# Reading an antibody interface with SdhE

The target is the FAD assembly factor SdhE from a Rhodospirillaceae bacterium: MGETEEDLRRRLYYQAAHRGMKESDLLLGTFAKVHLPRFDATQLAEFDRLLQLQDRDILYWRLGQEPLPPEHDGPVMRLLLAFTLVAGFSISEKR

The starting binder is an antibody Fv: VH: EVQLVESGGGLVQPGGSLRLSCAASGFTLSLYLMHWVRQAPGKGLEWVASITTVFGTTSYADSVKGRFTISADTSKNTAYLQMNSLRAEDTAVYYCARNTSLGLDYWGQGTLVTVSS VL: DIQMTQSPSSLSASVGDRVTITCRASQSNPKGVAWYQQKPGKAPKLLIYSASTLHSGVPSRFSGSRSGTDFTLTISSLQPEDFATYYCQQQKGLTVTFGQGTKVEIK

Binder residues carry H: for the heavy chain or L: for the light chain, and target residues have no prefix. Numbering runs sequentially along each chain, without an antibody scheme.

The site combines helical residues, including E23, L26, L59 to L63 and A82, with the loops from G64 to P67 and F83 to A87. All structures and binding effects described here are computed, not measured. Each mutant is made from, and compared with, the best design so far, called the reference.

## 1. H:G26T/H:S101Q

H:G26 in CDR-H1 makes a backbone hydrogen bond with A87, while H:S101 in CDR-H3 bonds to the R62 backbone through both its backbone and its hydroxyl. What happens when both residues grow?

The pair is predicted to impair binding. The mutant cannot be placed reliably on the target, and the effects of the two replacements cannot be separated. The starting design remains the reference.

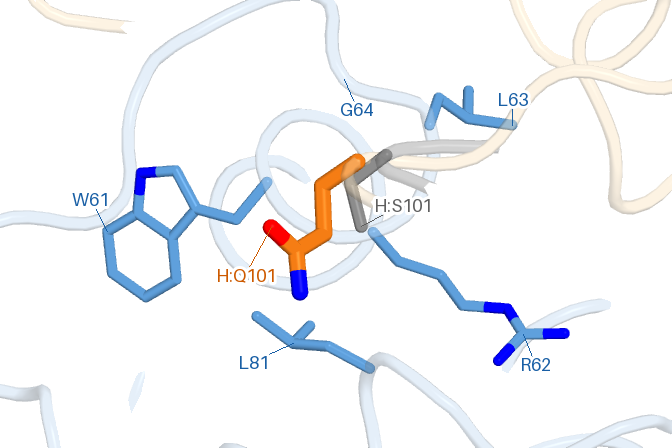
H:S101Q near W61, R62 and L81, with the old side chain gray, the new one orange and target residues blue. Dashes in these pictures mark polar contacts in a single prediction; the text follows the consensus of the predictions, so the two can differ.

## 2. H:Y32D

H:Y32 in CDR-H1 hydrogen-bonds to R62. How does aspartate compare as a partner for that arginine?

Predicted binding is greatly reduced, so tyrosine stays. No dependable binding pose emerges. Although its charge complements arginine, aspartate may be too short to reach, and it leaves the ring's space unfilled.

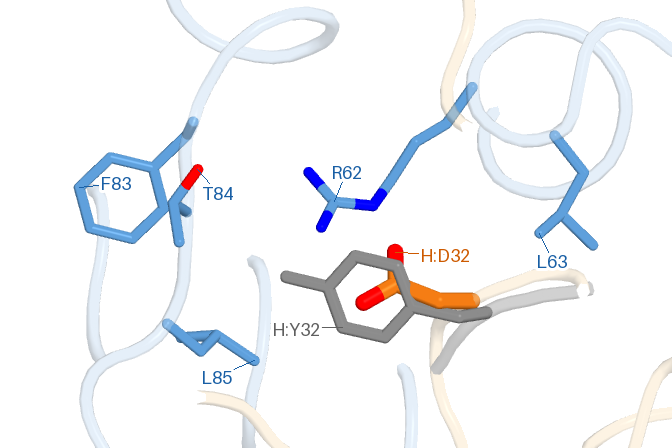
H:Y32D with R62, F83 and L85.

## 3. H:F27R

H:F27 in CDR-H1 only grazes L85 and A87. What does arginine do here?

The mutant underperforms badly in silico and is dropped. Its placement is uncertain. Phenylalanine at this position commonly packs into the antibody and supports CDR-H1, so a charged replacement may disturb the loop.

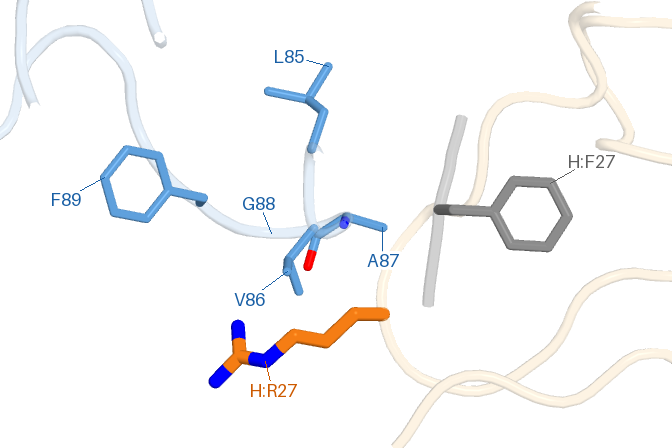
H:F27R, laid onto the reference pose, beside L85, V86 and A87.

## 4. L:K31M

L:K31 in CDR-L1 makes glancing contact with G64. What follows from exchanging it for uncharged methionine?

This replacement is predicted to improve binding and enters the reference. L:M31 rests against G64 and P67, a patch that probably suits a nonpolar side chain better than a charged one. L:P30 also meets P67, and L:Q91 bonds to the backbones of L63 and G64. Meanwhile, H:L33 loses its packing against L63 and Q65, and L:G93 its bond to Q65.

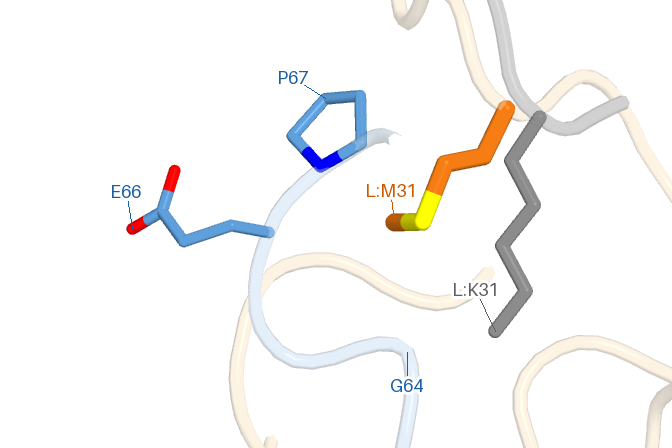
L:K31M with G64, E66 and P67.

## 5. H:R98Y

H:R98, at the base of CDR-H3, just brushes T84. How does tyrosine fare in its place?

It is predicted to diminish binding sharply, and arginine is retained. There is no trustworthy pose to inspect. An arginine here often braces CDR-H3, so its value may lie in shaping that loop.

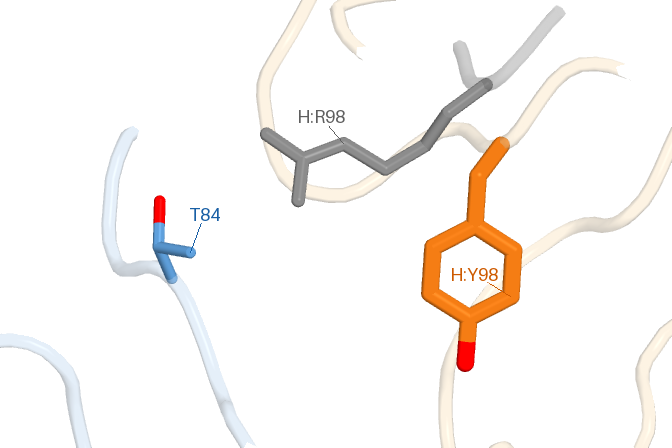
H:R98Y beside T84.

## 6. H:S30R

H:S30 in CDR-H1 lightly touches the acidic E23. What is the effect of a positively charged arginine?

Predicted binding is essentially unchanged, and the reference keeps serine. H:R30 does lie against E23 and form a salt bridge with it. The cost of shedding water and immobilizing a long side chain may cancel that attraction.

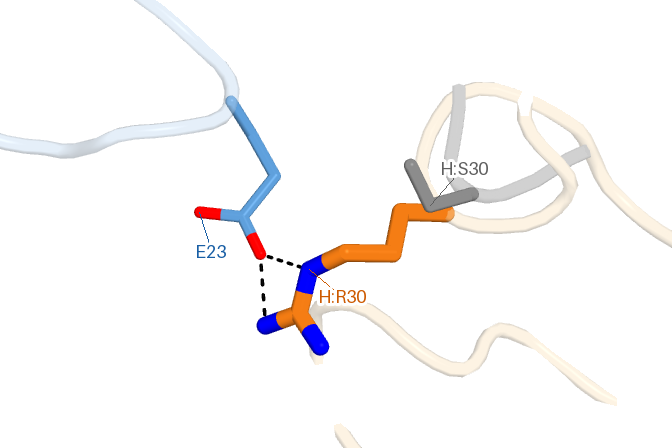
H:S30R beside E23.

## 7. H:G26T/H:T52A

In the current reference, H:G26 only skims L85 and A87, and H:T52 in CDR-H2 skims L63 and Q65. What comes of enlarging the first and trimming the second?

Together they are predicted to boost binding greatly, and both are carried forward. H:T26 lies loosely along T84 to A87, while H:A52 has no persistent target contact. Elsewhere, H:Y32 gains a bond to the F83 backbone, H:L33 returns to L63, and L:G93 bonds to Q65 again. Contacts lapse between H:F55 and R56, L:Q91 and G64, and L:L94 and Q65.

The new side chains' own contacts do not explain the gain. The loops may settle more favorably, but neither replacement can be credited alone.

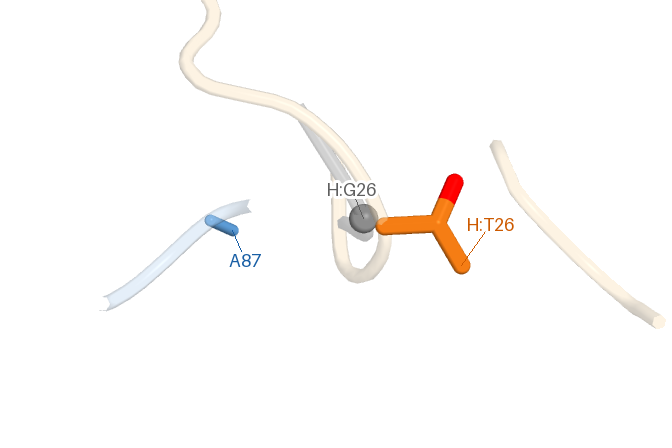
H:G26T beside A87.

## 8. H:F27I/H:S101W

H:F27 has faint contact with T84 to A87, and the H:S101 hydroxyl now bonds to the backbones of W61 and R62. How do isoleucine and tryptophan perform at these positions?

Predicted binding is much reduced, and neither is adopted. H:I27 keeps the same faint contacts. H:W101 retains the backbone bond with R62, leans on R78 and L81, and bonds to the L81 backbone, but the hydroxyl's bonds disappear, as does the bond from H:Y32 to F83. Those losses, poorer support for CDR-H1, or both could be responsible.

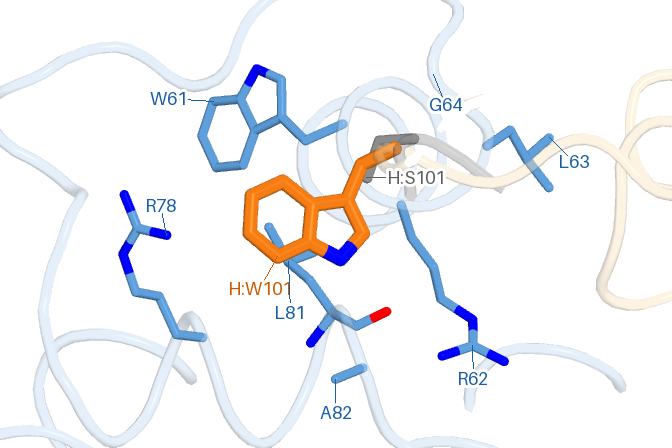
H:S101W with W61, R62, R78 and L81.

## 9. H:S101Q

With H:S101 bonded to the W61 and R62 backbones, what does glutamine do as the sole replacement?

It is predicted to impair binding, so serine remains. H:Q101 preserves the backbone bond with R62 and packs against R62 and L81, but does not reproduce the hydroxyl's bonds. H:T26 gains a backbone bond with A87, while H:T28 loses one with L85 and H:Y32 loses its bond to F83. A short hydroxyl probably fits this stretch of backbone better than a long amide.

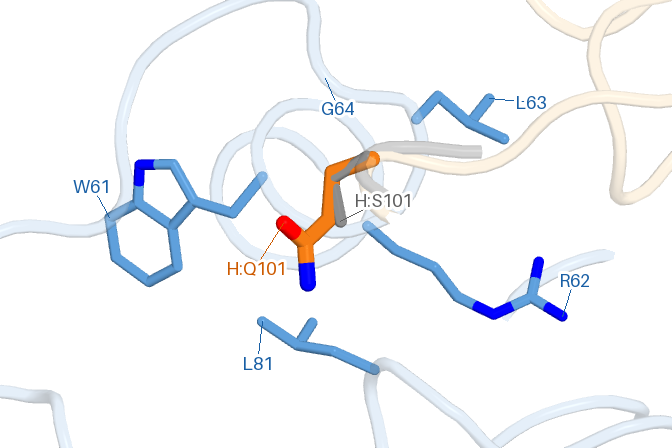
H:S101Q with W61, R62 and L81.

## 10. L:L94Q

L:L94 in CDR-L3 has only marginal contact with Q65. What happens when glutamine faces glutamine?

The mutant underperforms in silico and is set aside. L:Q94 packs against Q65, and L:Q91 regains its bond to G64. However, H:L31 loses its bond to R62, and the H:S101 hydroxyl releases W61 and R62. Closer light-chain contact may shift the heavy chain away from more valuable interactions.

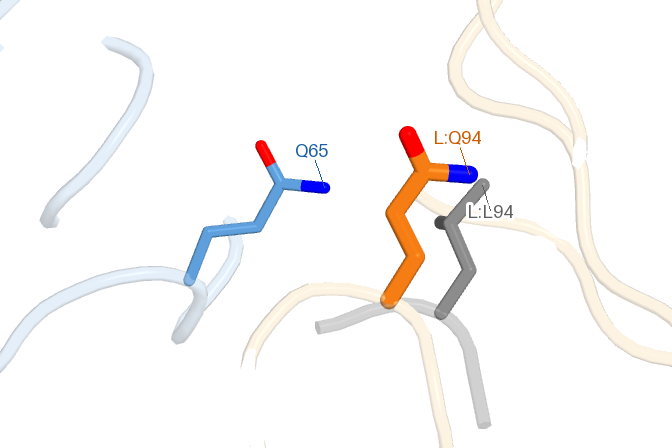
L:L94Q beside Q65.

## 11. H:F55V

H:F55 in CDR-H2 sits against L59, Y60 and L63. How does valine, also hydrophobic, compare?

It is predicted to diminish binding severely, leaving phenylalanine in the reference. The modelled complex is too uncertain to assign contacts. Valine is probably too small to span the helical patch that the ring covers.

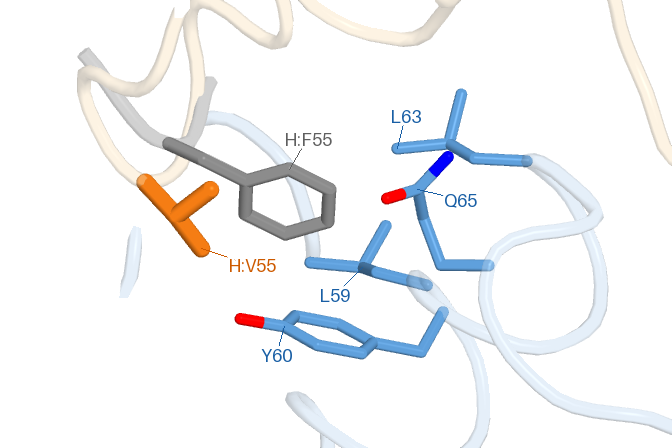
H:F55V with L59, Y60, L63 and Q65.

## 12. H:G56S

H:G56 in CDR-H2 makes no lasting contact with the target. Does giving it a serine side chain matter?

Predicted binding is about the same, and glycine is kept. Serine likewise finds no regular partner, which suggests that the loop has room for it but gains nothing.

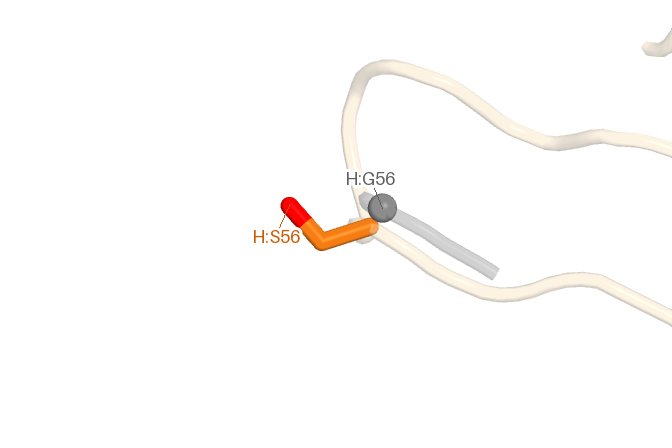
H:G56S, with no target residue close enough to be drawn.

## 13. H:L33W

H:L33 in CDR-H1 nestles against L63. What does the broader surface of tryptophan bring?

The mutant underperforms by a wide margin in silico, so leucine stays. No convincing pose is found. The indole may be too bulky for the space between the antibody and L63.

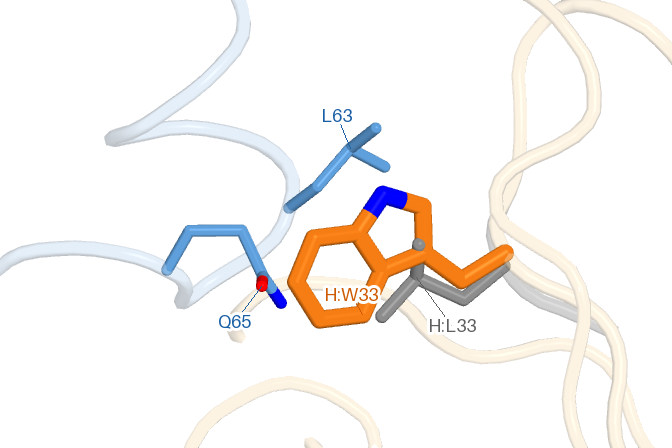
H:L33W, laid onto the reference pose, with L63 and Q65.

## 14. H:S101Q/H:L102M

H:S101 bonds to W61 and R62, and its CDR-H3 neighbor H:L102 rests on A82. What results from pairing glutamine with methionine?

Predicted binding is reduced, and the reference stands. H:Q101 keeps only the backbone bond with R62, H:M102 has no consistent target contact, and H:Y32 loses its bond to F83. Since H:S101Q is unfavorable alone, methionine evidently fails to rescue it, but its own cost is unclear.

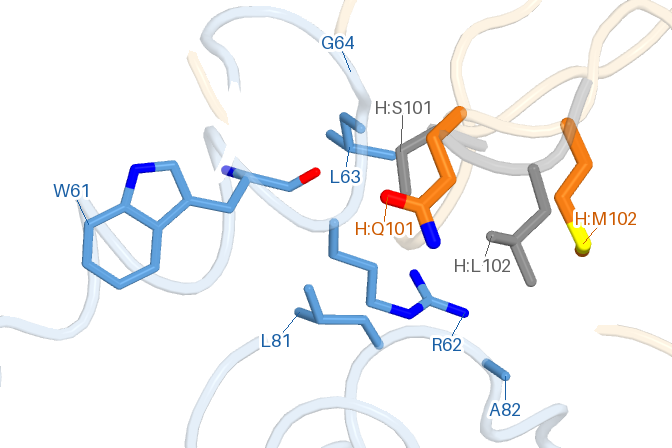
H:S101Q/H:L102M with W61, R62, L81 and A82.

## 15. H:S101Q/L:L94Q

H:S101 holds the W61 and R62 backbones, while L:L94 grazes Q65. How do glutamines at both positions behave together?

The combination is predicted to impair binding greatly, more than either alone, and is not kept. H:Q101 retains just the backbone bond with R62. L:Q94 meets Q65, H:F55 reaches R56 and L:Q91 bonds to G64, but H:L31 loses L26 and R62, and H:L102 leaves A82. The costs seem to accumulate, perhaps because both replacements disturb the bonds around R62.

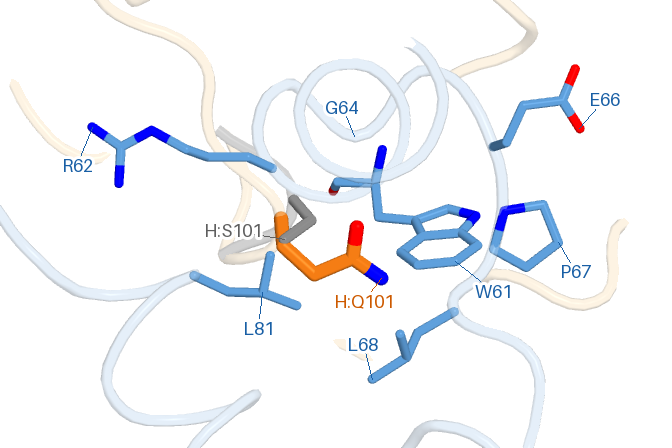
H:S101Q with W61, R62, G64, P67 and L81.

## The resulting design and what SdhE asks of a binder

The best design carries H:G26T/H:T52A/L:K31M: VH: EVQLVESGGGLVQPGGSLRLSCAASTFTLSLYLMHWVRQAPGKGLEWVASIATVFGTTSYADSVKGRFTISADTSKNTAYLQMNSLRAEDTAVYYCARNTSLGLDYWGQGTLVTVSS VL: DIQMTQSPSSLSASVGDRVTITCRASQSNPMGVAWYQQKPGKAPKLLIYSASTLHSGVPSRFSGSRSGTDFTLTISSLQPEDFATYYCQQQKGLTVTFGQGTKVEIK

It far outperforms the starting design in silico, and its interface is predicted with moderate confidence.

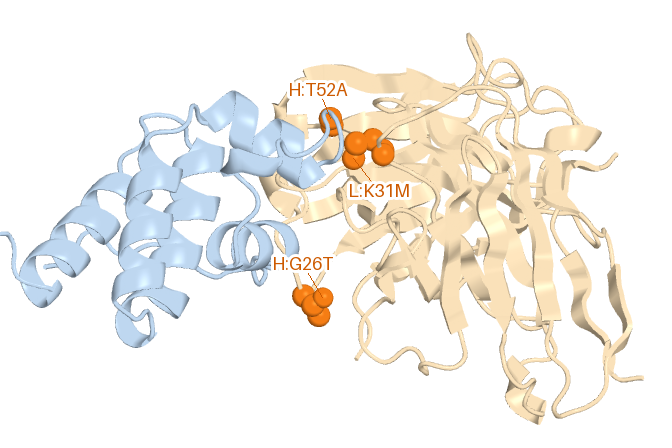
The whole final complex, with the target pale blue, the binder pale orange and the side chains of H:G26T/H:T52A/L:K31M as orange spheres.

The predictions favor a hydrogen-bonded center around R62. A small hydroxyl at H:S101 reaches the W61 and R62 backbones, and the tyrosine H:Y32 links R62 with the backbones of F83 and L85. Backbone bonds from H:T28 to L85, H:L31 to R62 and L:G93 to Q65 extend this network.

Around that center, they favor nonpolar side chains of suitable size: an aromatic ring at H:F55 over L59, Y60 and L63, leucine at H:L33 against L63, and methionine at L:M31 against G64 and P67. H:L31, H:V54, H:L102 and L:P30 add packing, though none is varied alone. H:T26 and H:A52 are supported as a pair.

The predictions argue against enlarging H:S101 or H:L33, shrinking H:F55, putting aspartate at H:Y32 or glutamine at L:L94, and treating H:F27 or H:R98 as dispensable because they touch so little. An added contact, even a salt bridge to E23, need not improve predicted binding, and it appears to be a poor trade when it costs the hydrogen bonds around R62.